Notebook on an antibody Fv against a RidA family protein

The surface covered by the antibody was built from two helical stretches and the loops beside them. One helix offered I19, E20, A21, Q22, R24 and Q25, and the other D55, Y56, K58, T59 and Q62. Around them lay a loop running from D9 to G18, with D53 and the segment E86 to L89 close by. It was a mixed surface: acidic side chains at D9, D13, D53, D55, E86 and E87, small residues at A16, G17 and G18, and greasy or aromatic ones at I19, Y56 and L89. The target was a RidA family protein from Pseudomonadota, and the sequence used may be one domain of it.

Target: MYTAQIPIDENGDVVAGGIEAQTRQTLDNLKHTLECANVGMDSVLQVMIYVTDRDYLKTVNQVYAEYFEAPYPNRAALVIAGLAREEMLVELVVYAAVP

The binder was an antibody Fv, a heavy and a light variable domain, numbered sequentially along each chain.

Starting design: VH: EVQLVESGGGLVQPGGSLRLSCAASGFTFSSSYDHWVRQAPGKGLEWVAGIYTSNGRTYYADSVKGRFTISADTSKNTAYLQMNSLRAEDTAVYYCARETSRRGPGLAYWGQGTLVTVSS VL: DIQMTQSPSSLSASVGDRVTITCRASQDIAKDLAWYQQKPGKAPKLLISWASKLQSGVPSRFSGSGSGTDFTLTISSLQPEDFATYYCQQVQKSPRTFGQGTKVEIK

In silico complex, binder last:
Amino acid sequence: MYTAQIPIDENGDVVAGGIEAQTRQTLDNLKHTLECANVGMDSVLQVMIYVTDRDYLKTVNQVYAEYFEAPYPNRAALVIAGLAREEMLVELVVYAAVP
Amino acid sequence: EVQLVESGGGLVQPGGSLRLSCAASGFTFSSSYDHWVRQAPGKGLEWVAGIYTSNGRTYYADSVKGRFTISADTSKNTAYLQMNSLRAEDTAVYYCARETSRRGPGLAYWGQGTLVTVSS
Amino acid sequence: DIQMTQSPSSLSASVGDRVTITCRASQDIAKDLAWYQQKPGKAPKLLISWASKLQSGVPSRFSGSGSGTDFTLTISSLQPEDFATYYCQQVQKSPRTFGQGTKVEIK
């Protein structure tokens, strides 16, 4: 299962609150998507982290650590020039095992 | 036109309660970070409380934790501050303010404030 | 909580002066800093977000700089309407703490 997760609410609008709030919403959206597929966060094999600024990675890592326990998924983090919407600061591309 | 309008301020005795409202209009986004910020007479700004309308998460300054409750009714586009166990040091102008993703992190929208006076 | 320390607490300046106000965070907040202007009897006005991003409608004589713990607001040529109190606020985490303010007065 492959999924891209962005920091949007149930109406498709990017959430306020800066990088901390956007990271949290993105991970909550991931958790919801996995629940709809009848799996949990422990099914995640790989996470690609895209941020629009290197200075955001500390905050992203702090929030990310709240959502995962050992054994941890493989991951990479990249700093990019921008995302599909100007107000987006973070996106996750996730690969998860499903039965 | 985008507006925030506070209401519910007034004179209250120590130990009393008061509920502030912040009615929002003219916004096109469905989610925001809504705040209460207060300013005692002749003093600086003090952040009081915040609520993320997307998920209902709330945060409080230590000075008000356990006494104040922030809430939001998104169907009415209104945020509230329930203030209990009021003290003289809670005397201030209370502003509501709103952060949206389009303007970046920070309080881009402010009401004009409502005065709360806690005095015997 | 993240403490925000502004300096100076007040300053006197003349029209046309370059004014510099500093703000220091008690821990690294990246560029998650906002600046506000407040005039007596009015609500604050957001001038700058992300330490340096000027808000729409704010005159170009205002600029912000800094990252990490040390931040600066600069007014390149002070105008009569710029006599006000200025606040910084860290916007990385809640509580979204403010600095104590800097009052800019007519000399």

In the starting model, heavy S30 and S31 hydrogen-bonded to the acidic loop at D9 to D13, and heavy E99 and S101 reached the backbone of G17 and V14. On the light side, K31 paired with target D53, W50 hydrogen-bonded to Y56 and packed against L89, and Q92 hydrogen-bonded to T59. Structures and binding outcomes alike were calculated from predicted interfaces; nothing here was measured in a laboratory.

1. The first candidate carried heavy R57V, in CDR-H2. R57 lay against target R24, a neighbor of like charge, and formed a salt bridge with target D28. The edit was disfavored by the calculation, and the starting design remained the best design so far. V57 held no steady contact with the target, and heavy S30 lost its backbone hydrogen bond to D13. Probably the uncharged valine cost binding because it could not pair with D28.

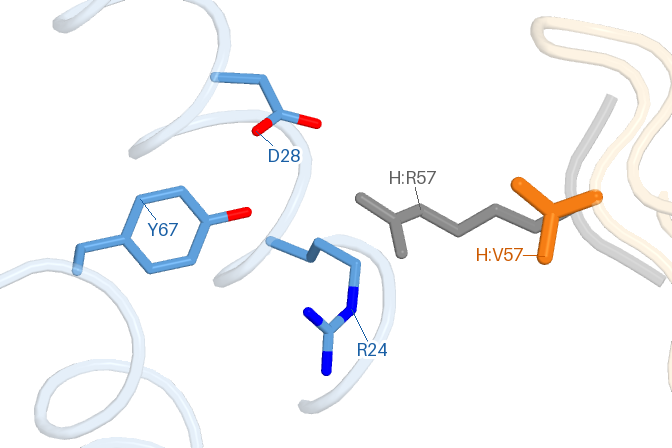
Close-up of heavy R57V with target residues R24, D28 and Y67; the old side chain is gray, the new one orange and the target's residues blue. The close-ups each come from a single predicted structure, whose polar contacts are dashed; only those that persist from model to model count as bonds in the text.

2. Next came light R96K, in CDR-L3. The R96 side chain hydrogen-bonded to the backbone of G17. Computed binding stayed level, so the edit was not carried forward. K96 made the same hydrogen bond to G17, which likely reflects how alike the two side chains are: both long, flexible and positively charged.

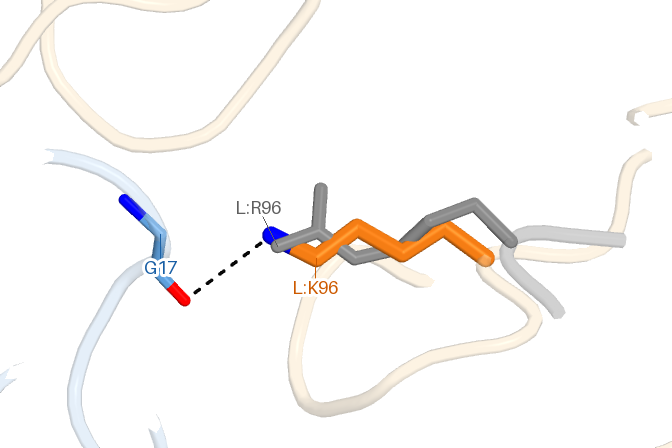
Close-up of light R96K with target residue G17.

3. The third candidate had heavy S101Y, in CDR-H3. S101 hydrogen-bonded to the backbone of V14 and packed against V14 and E87. Computed binding went down, and the edit was dropped. Y101 leaned on D13, V14 and E87 but no longer made the hydrogen bond, and two more were lost elsewhere, from heavy S30 to D13 and from light S67 to D55. The likely reason was size, with a large ring placed where a very small side chain had fitted.

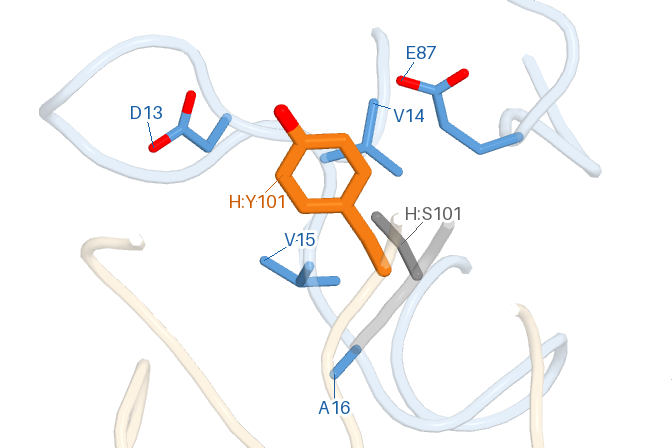
Close-up of heavy S101Y with target residues D13, V14, V15, A16 and E87.

4. Two edits were made together: heavy P105H + light D32F. P105, in CDR-H3, came only lightly against G18, and D32, in CDR-L1, sat near I19 and Y56 with little firm contact. The pair was strongly disfavored by the calculation, and neither edit was kept. The model no longer settled on a dependable placement, so there were no new contacts to read. Exchanging an acid for a greasy ring at light 32 was a drastic change in polarity, but the pair could not show which edit did the harm.

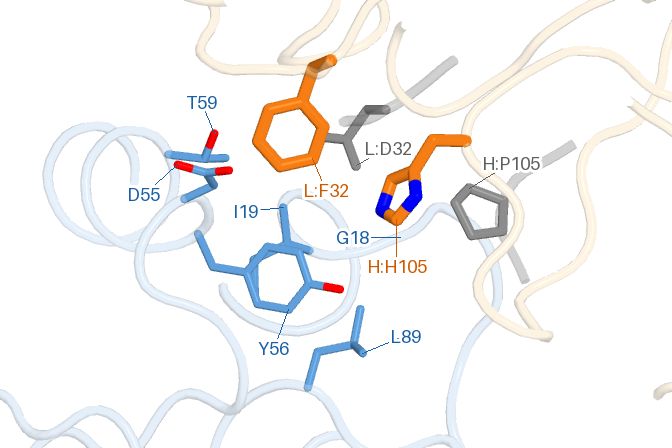
Close-up of light D32F and heavy P105H with target residues G18, I19, D55, Y56, T59 and L89.

5. The edit here was heavy E99N, in CDR-H3. The E99 side chain hydrogen-bonded to the backbone of G17. Computed binding fell sharply, and E99 was retained. Again the prediction gave no reliable arrangement of the two partners. Asparagine is shorter than glutamate and carries no charge, so it may have been unable to fill the same role.

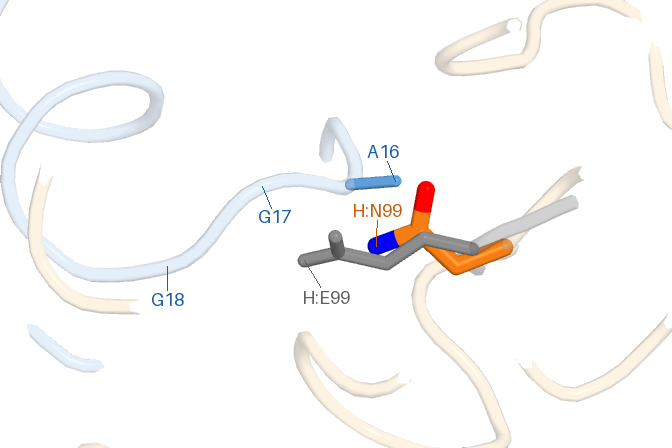
Close-up of heavy E99N with target residues A16, G17 and G18.

6. This candidate combined heavy S32D + heavy N55D. S32, in CDR-H1, lightly met A16, while N55, in CDR-H2, was close to target Q25 and D28 without a firm contact. The calculation saw about the same binding as before, and the best design so far was unchanged. D32 still only grazed A16, and heavy D55 now faced target D28, acid against acid. Contacts shifted elsewhere: heavy S31 gained a backbone hydrogen bond with A16, while light K31 lost its salt bridge with target D53. Two added negative charges probably found no useful partner on this patch.

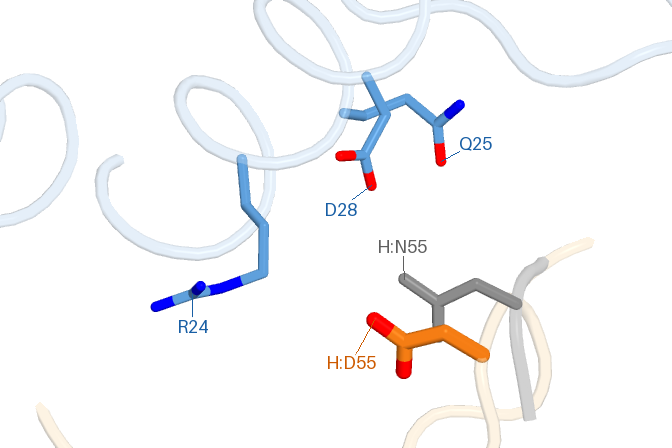
Close-up of heavy N55D with target residues R24, Q25 and D28.

7. Position 101 was revisited with heavy S101G. As before, S101 hydrogen-bonded to the backbone of V14 and packed on V14 and E87. Computed binding was essentially unmoved, and serine stayed in place. G101 kept only light contact with V14, V15, A16 and E87, while heavy F29 came to rest on D13. The contacts do not fully explain why losing the hydrogen bond carried no computed cost, though glycine at least adds no bulk.

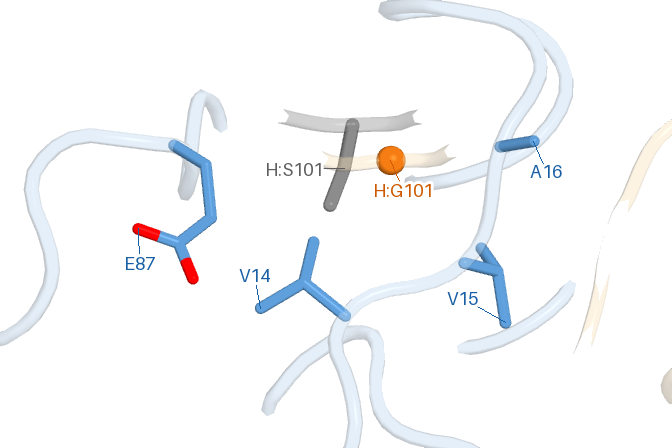
Close-up of heavy S101G with target residues V14, V15, A16 and E87.

8. The same glycine was then paired with a neighboring change, as heavy T100V + heavy S101G. T100 made slight contact with A16, and S101 had its hydrogen bond and packing at V14 and E87. The calculation again showed no real difference, and the pair was not adopted. V100 met A16 as lightly as threonine had. On the light chain, D32 gained a hydrogen bond to Y56, whereas K31 lost target D53 and W50 lost its hydrogen bond to Y56. Threonine and valine are similar in size, which may be why the swap mattered little.

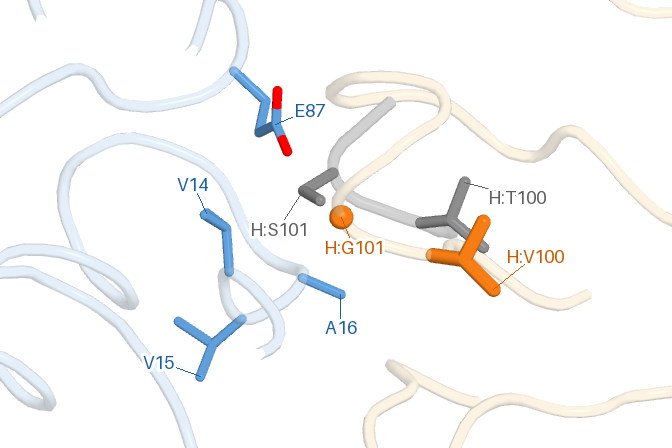
Close-up of heavy S101G and heavy T100V with target residues V14, V15, A16 and E87.

9. A third residue type was tried at the same place, heavy S101T. It replaced the serine that bonded to V14 and lay against V14 and E87. The edit was disfavored by the calculation and went no further. T101 actually showed more local contact, with hydrogen bonds to the backbone of V14 and A16 and packing on V14, V15 and E87. Yet heavy S30 lost D13, heavy S31 lost D9 and light K31 lost target D53. Even one extra methyl group may have been too much bulk here.

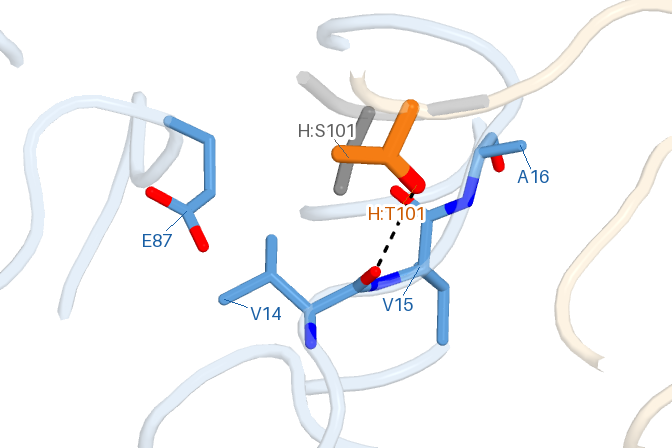
Close-up of heavy S101T with target residues V14, V15, A16 and E87.

10. Another pair followed: heavy Y33E + light D32G. Y33, in CDR-H1, lightly touched A16 and G17, and D32 was near I19 and Y56. Computed binding dropped steeply, and both original residues stayed. No trustworthy interface was predicted. A charged glutamate is a poor match for the small, nonpolar A16, but with light D32 altered as well, the blame could not be assigned.

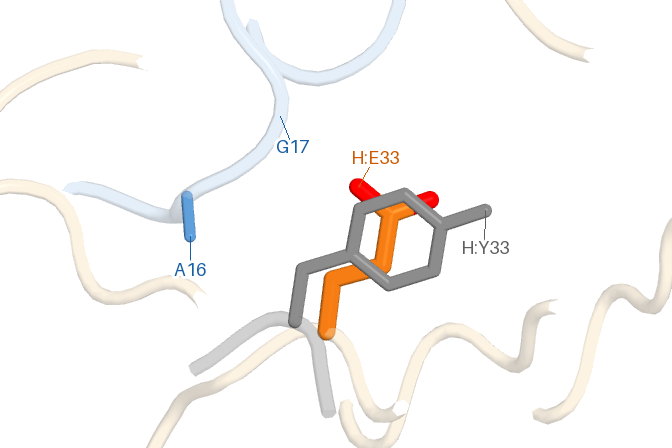
Close-up of heavy Y33E with target residues A16 and G17.

11. This candidate joined heavy Y52H + light Q92Y. Y52, in CDR-H2, packed on G17 and A21, and Q92, in CDR-L3, hydrogen-bonded to T59. The pair was favored by the calculation, and both edits were carried forward. H52 made only light contact with A16, G17 and A21. Y92 packed on I19 and Y56 and hydrogen-bonded to T59 and the backbone of D55, while heavy Y33 now packed on A16 and G17. Light K31, W50 and S67 each lost a polar contact. The tyrosine ring plausibly suited I19 and Y56, although the two edits were not separated.

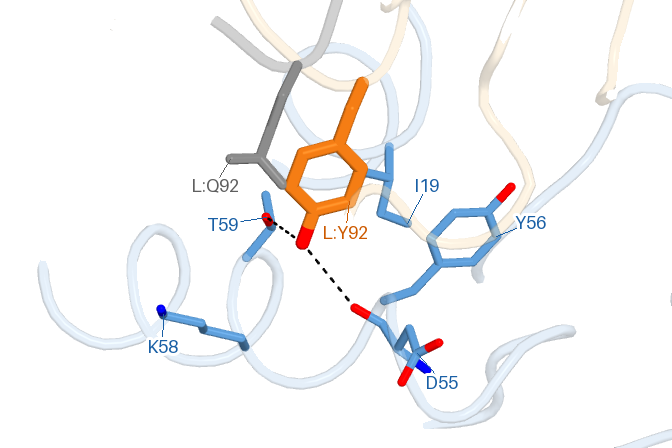
Close-up of light Q92Y with target residues I19, D55, Y56, K58 and T59.

12. On this new background came light D32L. D32 now hydrogen-bonded to Y56 and packed against it. The edit was strongly disfavored by the calculation, and aspartate stayed. The predicted complex lost any dependable placement. Leucine has no polar group to offer Y56, which is the likeliest reason.

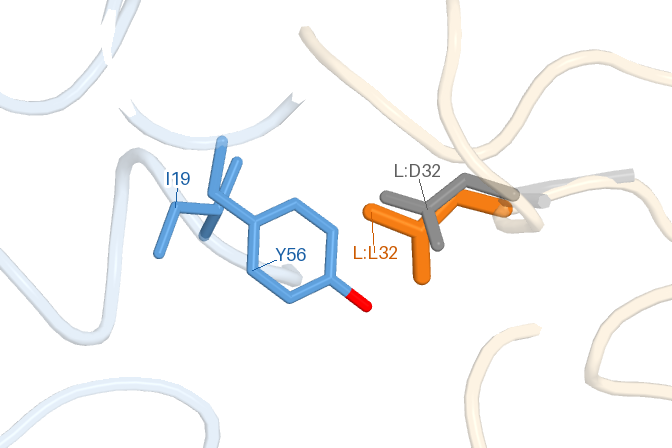
Close-up of light D32L with target residues I19 and Y56.

13. Position 96 returned with light R96Y. R96 still hydrogen-bonded to the backbone of G17. Computed binding went up, and Y96 joined the best design so far. The new tyrosine made only light contact with G17 and G18, and two hydrogen bonds disappeared elsewhere, from heavy S30 to D13 and from heavy E99 to G17. The contacts do not account for this gain.

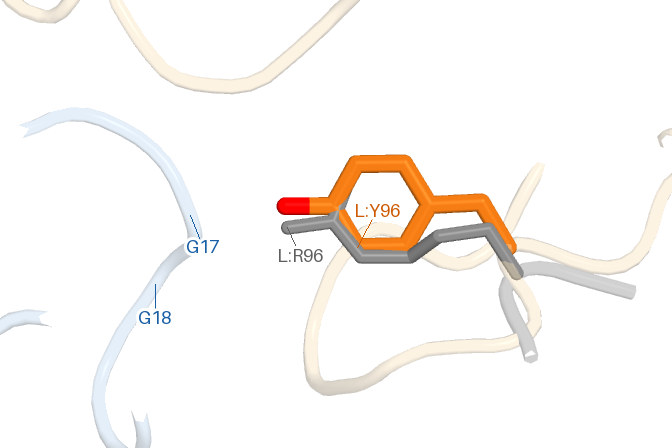
Close-up of light R96Y with target residues G17 and G18.

14. The next edit was heavy S101P. S101 was still bonded to the backbone of V14 and packed on V14 and E87. Computed binding went down, and serine was kept. P101 packed on V14 alone; heavy E99 regained its hydrogen bond to G17, but heavy S30 no longer packed on N11. Proline is bulkier than serine, in keeping with the idea that this spot has little room.

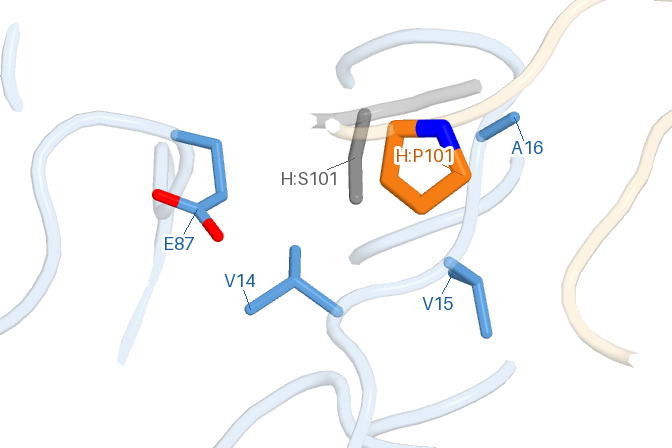
Close-up of heavy S101P with target residues V14, V15, A16 and E87.

15. Two like-for-like charge swaps were made together, heavy R57K + light D32E. R57 packed on R24 despite the like charge, its salt bridge with D28 no longer present, and D32 hydrogen-bonded to and packed on Y56. The calculation disfavored the pair by a wide margin, and neither was kept. K57 stayed near R24 without packing on it, and E32 only skimmed I19 and Y56. Light D28 and A30 also lost contacts with target D55 and D53. Glutamate keeps the charge but is longer, which may have upset the fit at Y56; the pairing leaves that open.

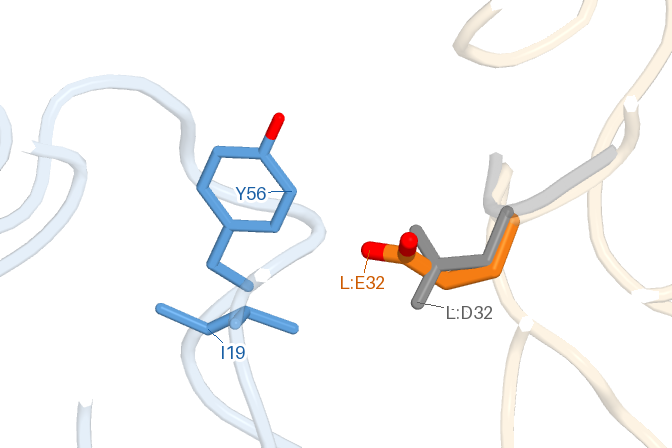
Close-up of light D32E with target residues I19 and Y56, the old binder laid onto the new pose.

16. Light Y92K was tested alone. Y92 packed on I19, D55 and Y56 and hydrogen-bonded to T59 and the backbone of D55. Computed binding collapsed, and tyrosine remained. K92 was left with faint contact to E20 and T59, and light A30 lost its contacts with D53 and D55. Lysine has no aromatic ring to set against I19 and Y56, the probable cause.

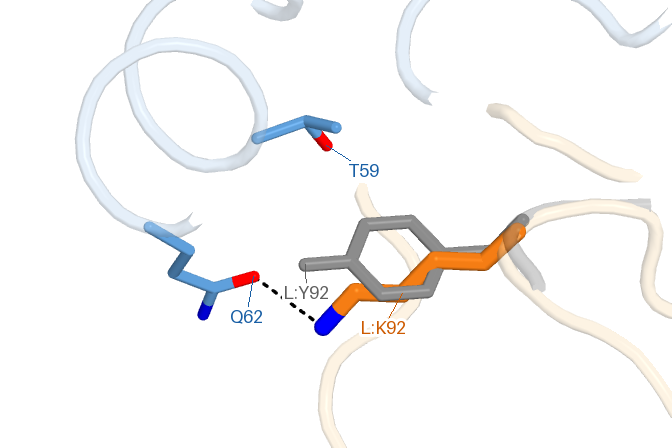
Close-up of light Y92K with target residues T59 and Q62, the old binder laid onto the new pose.

17. Light D32Y put an aromatic residue in place of the aspartate that hydrogen-bonded to and packed on Y56. It was heavily disfavored by the calculation and was set aside. Y32 did pack, on G18, Y56 and L89, but the hydrogen bond to Y56 was gone, along with packing by heavy S30, heavy S101 and light A30. Extra ring contact apparently did not make up for losing a small acid.

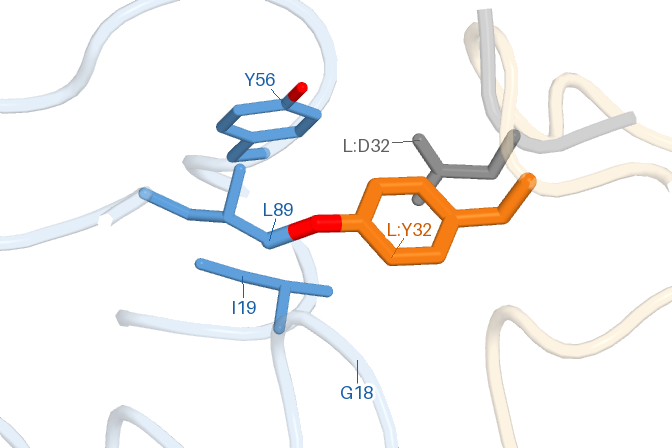
Close-up of light D32Y with target residues G18, I19, Y56 and L89.

18. Heavy P105F changed a CDR-H3 residue that had no steady contact with the target. The edit was favored by the calculation and was carried forward. F105 packed on E87 and L89. The larger aromatic side chain probably supplied nonpolar contact with L89 that proline had not.

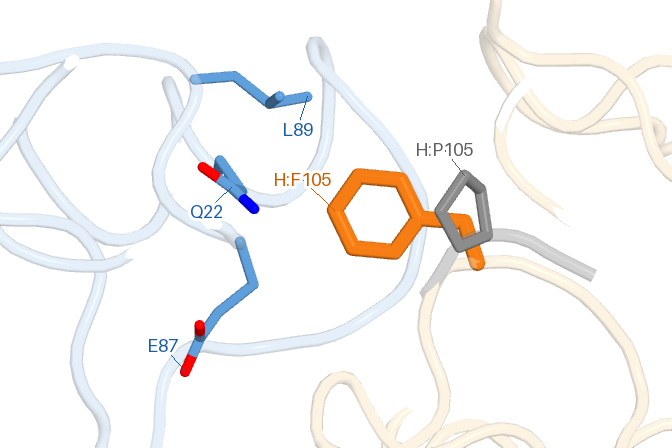
Close-up of heavy P105F with target residues Q22, E87 and L89.

The overall best was therefore the starting antibody with heavy Y52H, light Q92Y, light R96Y and heavy P105F, and it was predicted to bind far better than the start.

Final design: VH: EVQLVESGGGLVQPGGSLRLSCAASGFTFSSSYDHWVRQAPGKGLEWVAGIHTSNGRTYYADSVKGRFTISADTSKNTAYLQMNSLRAEDTAVYYCARETSRRGFGLAYWGQGTLVTVSS VL: DIQMTQSPSSLSASVGDRVTITCRASQDIAKDLAWYQQKPGKAPKLLISWASKLQSGVPSRFSGSGSGTDFTLTISSLQPEDFATYYCQQVYKSPYTFGQGTKVEIK

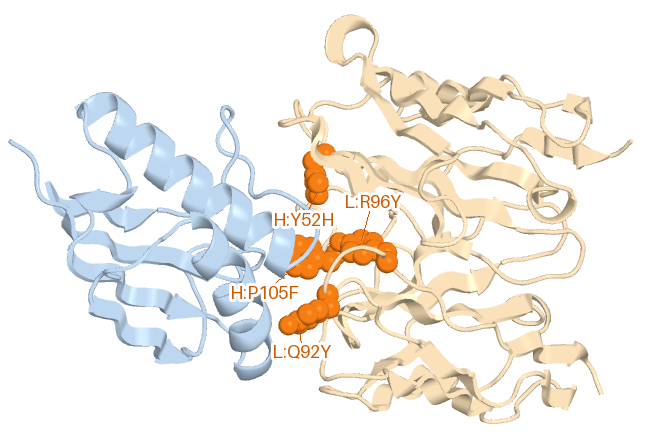
The whole final complex, with the target pale blue, the binder pale orange and the side chains that differ from the start shown as orange spheres.

In the final model, light Y92 packed on I19, Y56 and T59, light D32 held Y56, and light Y96 hydrogen-bonded to the backbone of G17 and G18. Light K53 formed a salt bridge with E86, and heavy F105 covered E87 and L89.

What this target wanted, as far as the predictions go, was aromatic side chains at a few chosen places and small or acidic ones at others. At light 92 they favored tyrosine beside I19, Y56 and T59; lysine was very costly, and the gain over glutamine came together with heavy Y52H, whose own effect is unknown. At light 32 they favored aspartate next to Y56: leucine and tyrosine each failed badly alone, and phenylalanine, glycine and glutamate failed only in pairs. At light 96 tyrosine was preferred to arginine, with lysine about equal to arginine. At heavy 105 phenylalanine against L89 was preferred to proline, while histidine was never judged alone.

Heavy 101, beside V14 and E87, called for a small residue: serine and glycine scored alike, and threonine, proline and tyrosine all lost ground. Glutamate was strongly preferred to asparagine at heavy 99, though its hydrogen bond to G17 came and went, so that bond alone cannot explain the preference. Arginine was preferred to valine at heavy 57, with lysine unresolved. Heavy Y33 is best kept beside A16 and G17, with the caution that its replacement by glutamate was tried only in a pair. Above all, the predictions advise against bulk at heavy 101, against replacing the aspartate at light 32, and against expecting extra acids near target D28 to help.